# Shaping a nanobody against a UmuDC operon-like protein

The target, a bacterial UmuDC operon-like protein: MQQCRLYNGDLLVVDSAEKPRHGDIVVASVQGEFTVKRLLLTPRLTLQPMNASWSPIYPDPDELDIFGVVTHIIHRPREMY

The starting nanobody: QVQLVESGGGSVQAGGSLRLSCAASGSISSFKKMAWFRQAPGKGREGVAVIFKRAFYGDAVKGRFTISQDNAKNTLYLQMNSLKPEDTAMYYCAANKEFIVAVGGIDEAGFDYWGQGTQVTVSS

A model of the two together, with the target as the first chain:
């Protein structure tokens, strides 16, 4: 999977029925906090930031609630001005 | 088609509380997400709260407002506590059948179904 950056104002199309796989971008909650991260299942459960300058999160499986898998990212040029 | 109708707006003193209701003509369980937005005069429409499994809030209202949903009554609610004059706005109920989220906040572009609004006025 290639590196994917997200920008404020991007719209994410989310499939809540799809089973998350290793490398998917997911919409999730960790300890009640909404987050959009890359899911890594091996070698350990990891939420990898979409911006490489931030540290990964290693959640307990019981604390991770995945709402769905991001299938499309829509960049909105108007929001970039 | 599905219609959303807001009620419960009014005038209150700062520090007061209001509960807004949004009645749907169709089943609200058919929506993947529902939200409250607000618009003060001369300003853009601002996301207040969204519910799509769990509740999420804009920073300005976090800890003071609670979004909830009663499927038996087919109604979305917004409990607004500790109201401030800056909460004065027209409040809109919104919904969508697709699960679309925005990076950085609650964005109106993710919602296709809208009510006509209910006015909330908070006096100092």
């Amino acid at each position: 999977m290639q590196q994917c950056r997200l920008y404020n104002g991007d719209l994410l199309v989310v499939d809540s029925a799809e089973k998350p796989r290793h490398g998917d971008i997911v919409v999730a909650s960790v300890q009640g906090e909404f987050t959009v991260k890359r899911l890594l299942l091996t070698p350990r459960l990891t939420l990898q930031p979409m911006n490489a300058s931030w540290s990964p999160i290693y959640p307990d499986p019981d604390e991770l609630d995945i709402f769905g898998v991001v299938t499309h990212i829509i960049h909105r040029p108007r929001e970039m001005y | 088609q599905v219609q959303l109708v807001e009620s419960g707006g009014g005038s209150v003193q700062a520090g007061g509380s209001l509960r807004l209701s949004c009645a749907a003509s169709g089943s609200i369980s058919s929506f993947k997400k529902m939200a409250w937005f607000r618009q003060a005069p001369g300003k853009g429409r601002e996301g207040v709260a969204v519910i799509f499994k769990r509740a999420f809030y804009g920073d300005a209202v976090k800890g003071r407002f609670t979004i909830s949903q009663d499927n038996a009554k087919n109604t979305l609610y917004l409990q607004m506590n500790s109201l401030k004059p800056e909460d004065t706005a027209m409040y809109y109920c919104a919904a969508n059948k697709e699960f679309i989220v925005a990076v950085g906040g609650i964005d109106e572009a993710g919602f296709d179904y809208w009510g006509q609004g209910t006015q909330v006025t908070v006096s100092s």

Numbering runs sequentially along each chain, with no antibody scheme. The target's site combines strand residues (Gly9 through Val14, Val27, Phe34 and Phe67) with loop residues (Leu6, Tyr7, Asn8, Ser16 and Arg76). The binder's CDR3 lies along the Gly9–Val14 stretch, joined to it by backbone hydrogen bonds, while CDR2 covers target Phe34 and Phe67.

All structures and binding changes here are computed predictions, and none has been checked by measurement. Each variant makes its swaps in the binder of the best design so far, the incumbent.

## The CDR3 edge near target Arg76

What happens to predicted binding if we go with Gly105→Arg? It is expected to improve greatly. The glycine makes no lasting contact, whereas arginine reaches target Glu79, forming a salt bridge and a hydrogen bond to its backbone. This pairing seems to outweigh the cost of a positive charge near target Arg76. The variant becomes the incumbent.

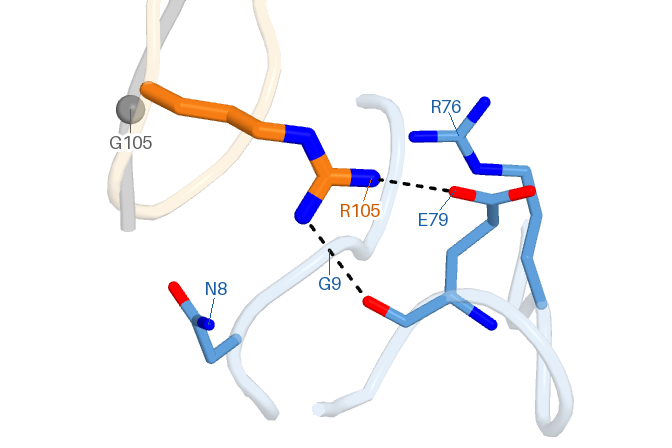
Gly105→Arg near target Arg76 and Glu79, with the old residue gray, the new one orange and the target's residues blue. Only one of the repeated predictions is pictured each time, with dashes for its possible hydrogen bonds; the text counts only contacts that most of the models share.

## The aromatic patch and the neighboring strand

Would a variant with Phe52→Val, Arg54→Thr and Val101→Ile be predicted to bind more weakly than the incumbent, or more strongly? More weakly, by prediction, so it is set aside. In CDR3, Ile101 keeps its hold on target Leu12 and adds Val27 and Phe34. In CDR2, Thr54 still meets target Phe67, but Val52 reaches neither Phe34 nor Phe67, and Arg105 loses its hydrogen bond to target Glu79. Removing the ring at 52 is a plausible cause, though it is not tested alone.

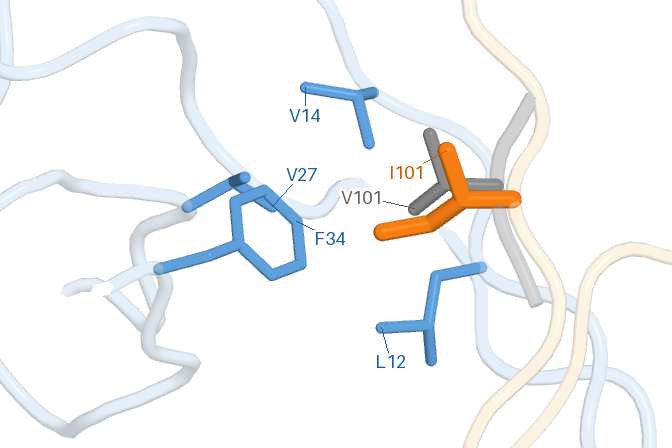
Val101→Ile with target Leu12, Val14, Val27 and Phe34.

Would Lys32→Tyr, Arg54→Lys and Phe56→Leu be expected to raise or lower binding? Lower it sharply, and the incumbent stays. In the incumbent, Lys32 of CDR1 hydrogen-bonds to target Ser16, Arg54 rests against target Phe67, and Phe56 touches both target Phe34 and Phe67. The variant has no reliably modelled complex, so we cannot see which swap matters.

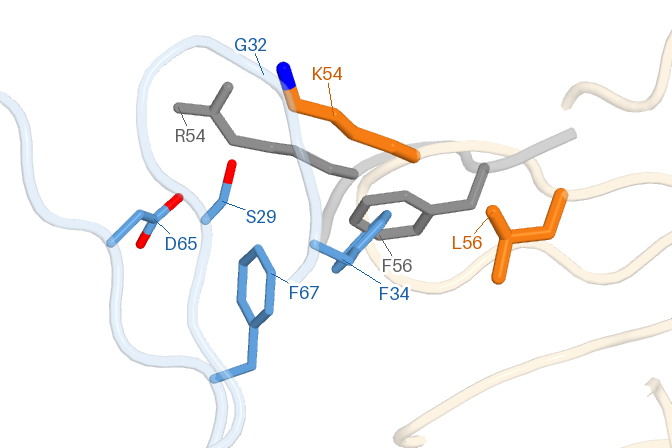
Arg54→Lys and Phe56→Leu near target Phe34, Asp65 and Phe67.

Are Arg54→Gly, Phe99→Leu and Arg105→Thr together a gain or a loss? A large predicted loss, with no trustworthy bound structure. Phe99, at the end of the CDR3 strand pairing, touches target Val14, Ser16 and Phe67. Glycine removes the side chain that meets Phe67 from position 54, and threonine cannot make a salt bridge with target Glu79. Any of these changes could contribute.

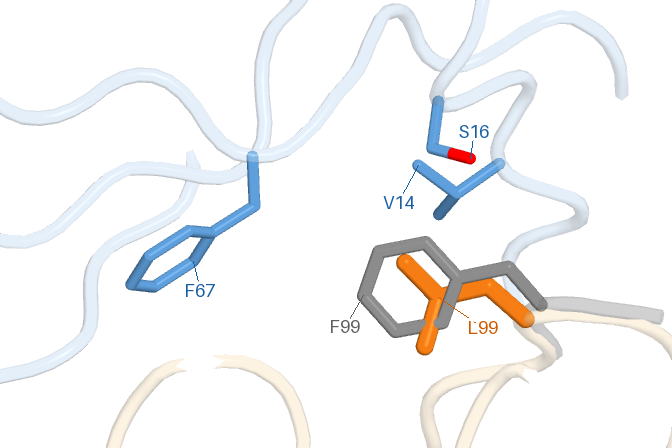
Phe99→Leu beside target Val14, Ser16 and Phe67.

What if the same positions take Arg54→Tyr, Phe99→Ile and Arg105→His? Predicted binding gets much weaker, and again the binder cannot be placed with confidence. Like the previous variant, this one gives up the long cation that reaches target Glu79 and the ring beside target Val14. It also replaces Arg54, so the three effects remain entangled.

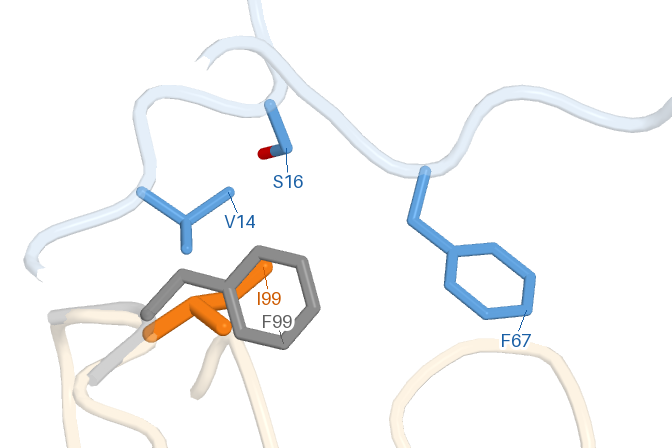
Phe99→Ile beside target Val14, Ser16 and Phe67.

## CDR3 along the target's Leu6–Val13 segment

Would the Ile100→Ser, Val103→Thr and Asp107→Ser variant be expected to bind more weakly or more strongly? Far more weakly, most likely. The incumbent's Ile100 covers target Leu11 and Val13, Val103 nestles among target Leu6, Tyr7, Asn8 and Leu12, and Asp107 forms a salt bridge with target Arg76. Small hydroxyl side chains would be expected to shed both hydrophobic contact and charge pairing, but no dependable model shows it.

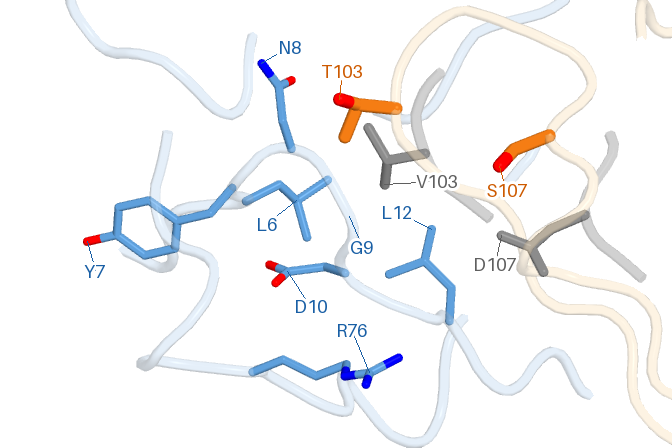
Val103→Thr and Asp107→Ser with target Leu6 through Asp10, Leu12 and Arg76.

Should we expect Phe52→Leu, Val103→His and Ala109→Phe to raise or lower binding? Lower it a great deal, in the prediction. Phe52 ordinarily lies against the target's two phenylalanines, Val103 has its backbone bonded to target Gly9 and Asp10, and Ala109 touches target Leu11. Rings at 103 and 109 may crowd places that suit small residues. With the binder's placement uncertain, that remains a guess.

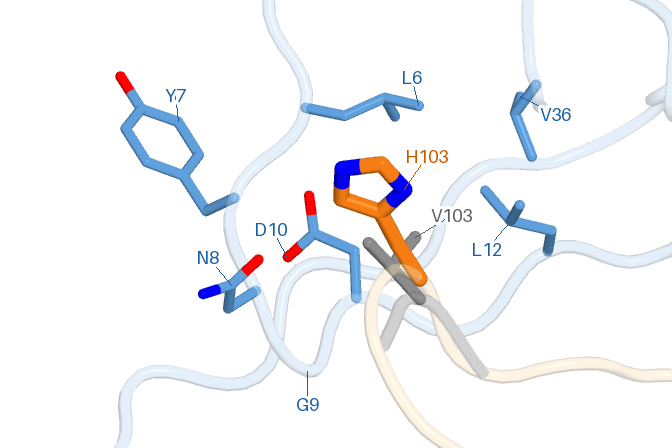
Val103→His among target Leu6, Tyr7, Asn8, Gly9, Asp10 and Leu12.

## The surface around target Val14 and Phe34

Would Phe99→Leu, Val101→Ile and Asp112→Ala be a gain or a loss? A predicted gain, and this variant becomes the incumbent. Leu99 keeps its backbone hydrogen bond and side-chain contact with target Val14, while letting go of Ser16 and Phe67. Ile101 stays backbone-bonded to target Leu12, and its side chain now reaches Val14, Val27 and Phe34 instead. Position 112 stays clear of the target throughout.

Better filling of a hydrophobic surface by Ile101 is a reasonable inference, but no swap is isolated. Leu99 and Ile101 each appeared in an earlier losing variant, so a group's result need not describe each member.

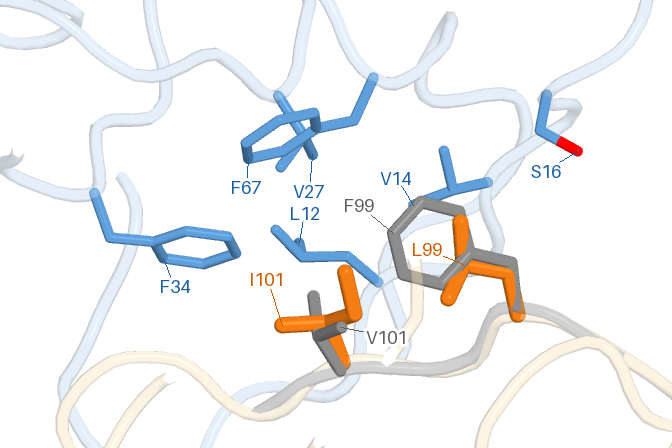
Val101→Ile and Phe99→Leu with target Leu12, Val14, Val27, Phe34 and Phe67.

What happens with Arg54→Ile, Phe56→Leu and Lys97→Arg? Predicted binding improves, and all three are carried forward. In the outgoing incumbent, Arg54 hydrogen-bonds to target Ser29 and the Gly32 backbone and touches Phe67. Ile54 trades those polar bonds for contact with both Phe34 and Phe67, which may suit this aromatic patch better. Leu56 keeps target Phe34 but loses Phe67, and neither residue at 97 engages the target. The credit belongs to the group.

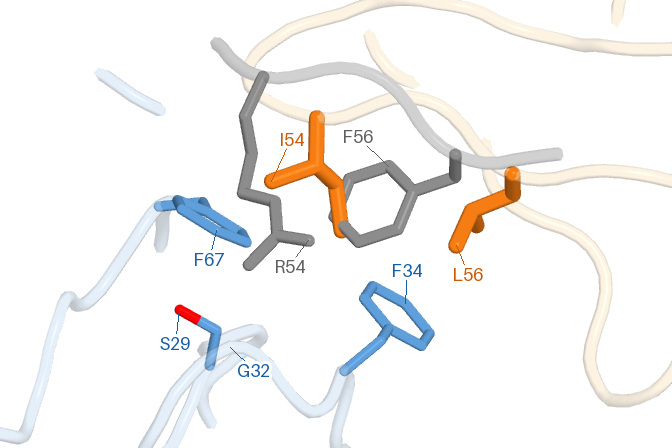
Arg54→Ile and Phe56→Leu with target Ser29, Gly32, Phe34 and Phe67.

Is a variant with Phe52→Leu, Ile54→Pro and Leu99→Val predicted to bind more weakly or more strongly? Much more weakly, according to the computation. Leu52 still touches both target phenylalanines, and Val99 keeps target Val14 and adds Phe67. Pro54, however, shifts from target Phe67 to Gly32, and the binder's Lys53 loses Phe67 too. Proline's constrained backbone may reshape CDR2, though the other swaps could share the blame.

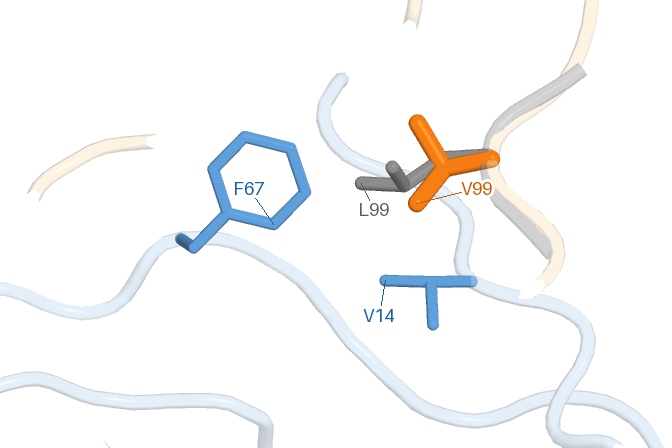
Leu99→Val next to target Val14 and Phe67.

## The CDR3 strand and its flanks

Is Glu98→Ile expected to raise or lower binding? Neither; predicted binding stays about the same. The glutamate has no persistent target contact, and isoleucine only grazes target Val13. A hydrophobic side chain seems to earn little at this fringe, and the incumbent keeps Glu98.

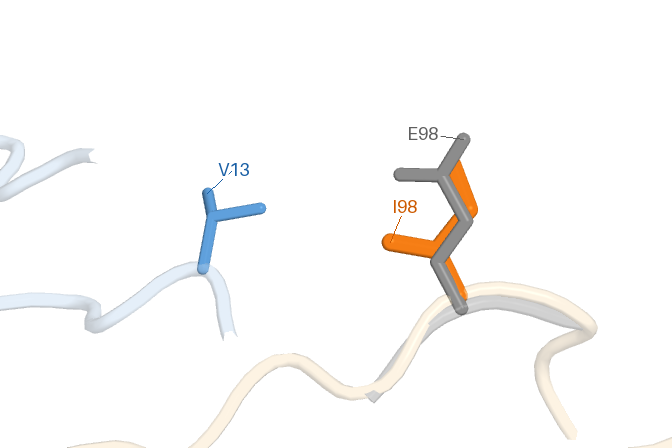
Glu98→Ile near target Val13.

Are Leu99→Trp, Val103→Leu and Gly104→Arg a gain or a loss? A large loss, as computed. Trp99 adds target Phe67, Arg104 hydrogen-bonds to target Asn8 where glycine only brushed it, and Ile101 and Asp107 pick up contacts too. But Leu103 keeps only target Leu6 and the backbone bond to Asp10, losing its bond to Gly9 and its fit against Tyr7, Asn8 and Leu12. The new contacts apparently fail to make up for a loosened fit around 103.

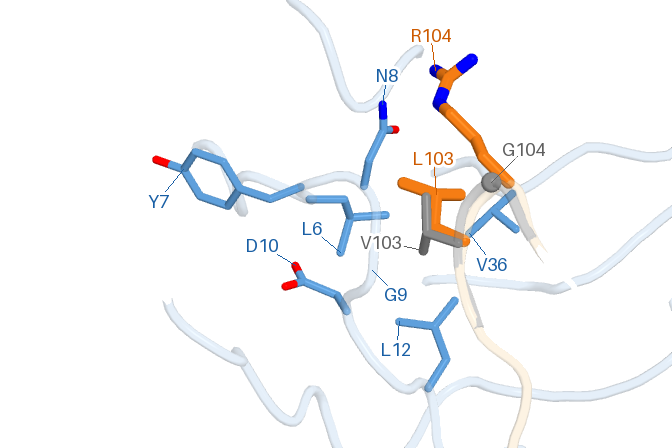
Val103→Leu and Gly104→Arg with target Leu6 through Asp10 and Leu12.

What happens if we go with Ile54→Val, Ile100→Leu and Ile101→Tyr? Modelled binding gets far weaker. The shorter Val54 keeps target Phe67 but loses Phe34, and Leu100 moves from target Leu11 to Val13. Tyr101 retains the backbone bond and Phe34, exchanging target Val27 for Leu12 and Val36. All three remain largely hydrophobic, which suggests that shape matters as well, though we cannot say where most.

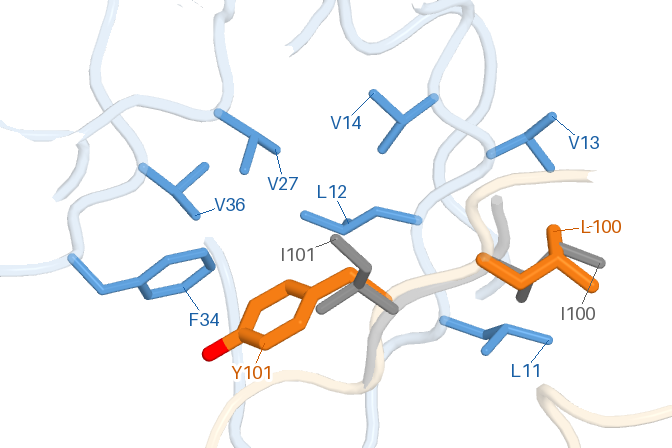
Ile101→Tyr and Ile100→Leu with target Leu11 through Val14, Val27, Phe34 and Val36.

Would the Ile101→Glu variant be expected to bind more weakly or more strongly? Far more weakly, most likely, and here a single swap is responsible. The backbone bond to target Leu12 survives, but the side-chain contacts with Val27 and Phe34 vanish. Ile54 also loses target Phe34, and a new salt bridge from Lys53 to target Asp65 does not compensate. A carboxylate is probably costly on this nonpolar surface, where it sheds water without finding a partner.

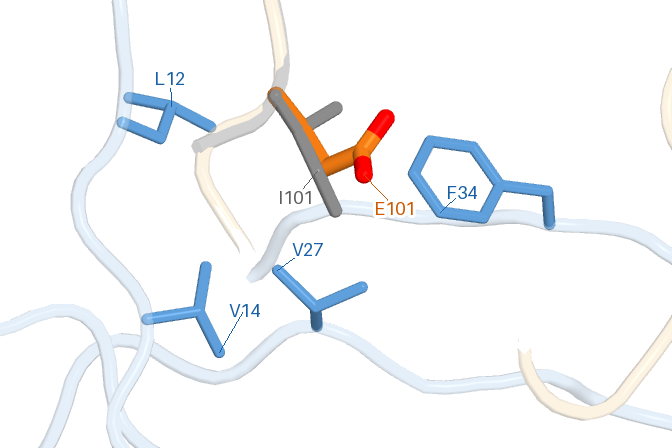
Ile101→Glu facing target Leu12, Val14, Val27 and Phe34.

Would Asp107→Met raise or lower modelled binding relative to the incumbent? It is predicted to lower it steeply. The salt bridge with target Arg76 disappears, and methionine settles against target Gly9, while Ile101 adds contact with target Val14. The charge pair appears to be worth much more than these replacements.

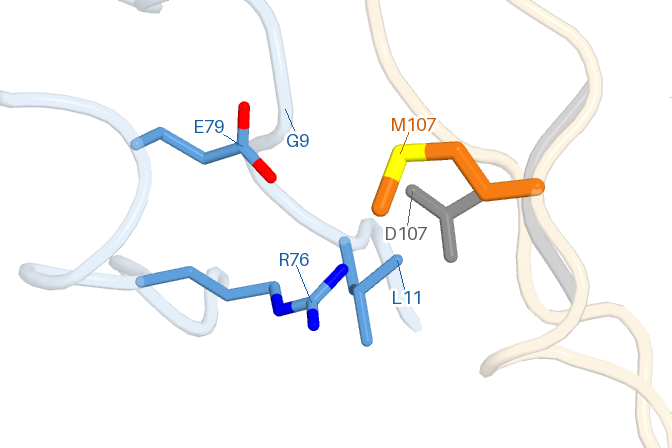
Asp107→Met with target Gly9, Leu11, Arg76 and Glu79.

Is Leu99→His a gain or a loss? A large predicted loss. Histidine keeps the backbone bond and contact with target Val14 and even adds Phe67. Meanwhile Ile54 loses Phe67, and Lys53 pairs with target Asp65. The contacts explain this only partly: a polar ring may sit poorly between nonpolar residues, or may unsettle CDR2.

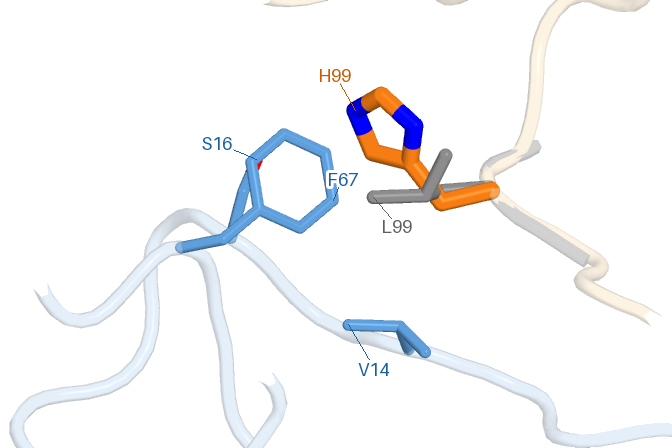
Leu99→His with target Val14, Ser16 and Phe67.

## CDR1

What happens to computed binding with Met34→Val in the binder? Nothing much; the prediction is roughly unchanged. Neither side chain makes lasting contact with the target, which fits that result, and Met34 is retained.

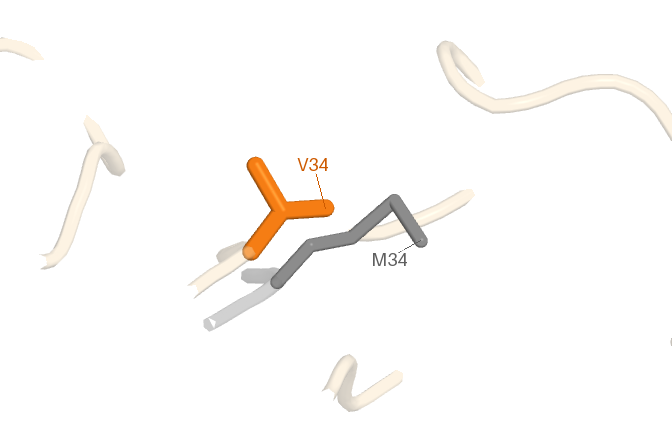
Met34→Val, with no target residue close enough to be drawn.

## The resulting interface

The best design overall carries Arg54→Ile, Phe56→Leu, Lys97→Arg, Phe99→Leu, Val101→Ile, Gly105→Arg and Asp112→Ala. It is predicted to bind far better than the start, with a confidently modelled interface.

Its sequence: QVQLVESGGGSVQAGGSLRLSCAASGSISSFKKMAWFRQAPGKGREGVAVIFKIALYGDAVKGRFTISQDNAKNTLYLQMNSLKPEDTAMYYCAANRELIIAVGRIDEAGFAYWGQGTQVTVSS

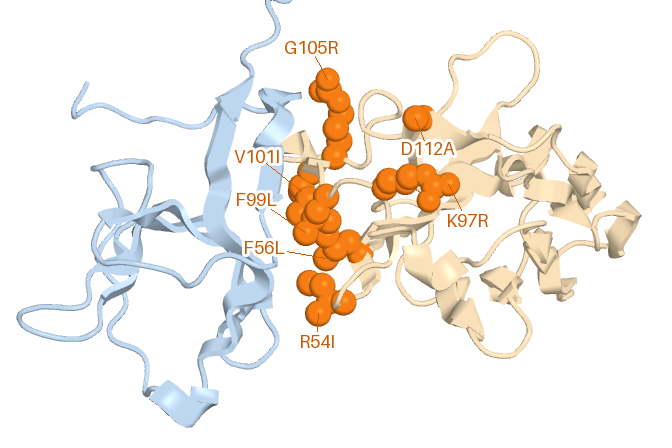
The whole final complex, with the target pale blue, the binder pale orange and side chains that differ from the start as orange spheres.

What does this target want? The predictions favor a CDR3 whose backbone pairs with target Gly9, Asp10, Leu12 and Val14, lined with well-fitted hydrophobic side chains. That means Leu99 against target Val14, Ile100 and Ala109 against Leu11, Ile101 against Val27 and Phe34, and compact Val103 in the Leu6–Asn8 loop. From CDR2, they favor nonpolar cover for target Phe34 and Phe67, supplied by Phe52, Ile54 and Leu56 with Lys53 alongside. Much of this rests on grouped swaps.

At the edge, single swaps support an acid at 107 facing target Arg76 and arginine over glycine at 105. The latter's contact with target Glu79 is absent from the final model, so the reason for its benefit is less certain.

The clearest things to avoid are glutamate at 101, histidine at 99 and loss of the charge at 107. More tentatively, the predictions disfavor bulkier or polar residues at 103, removal of the ring at 52 and proline at 54.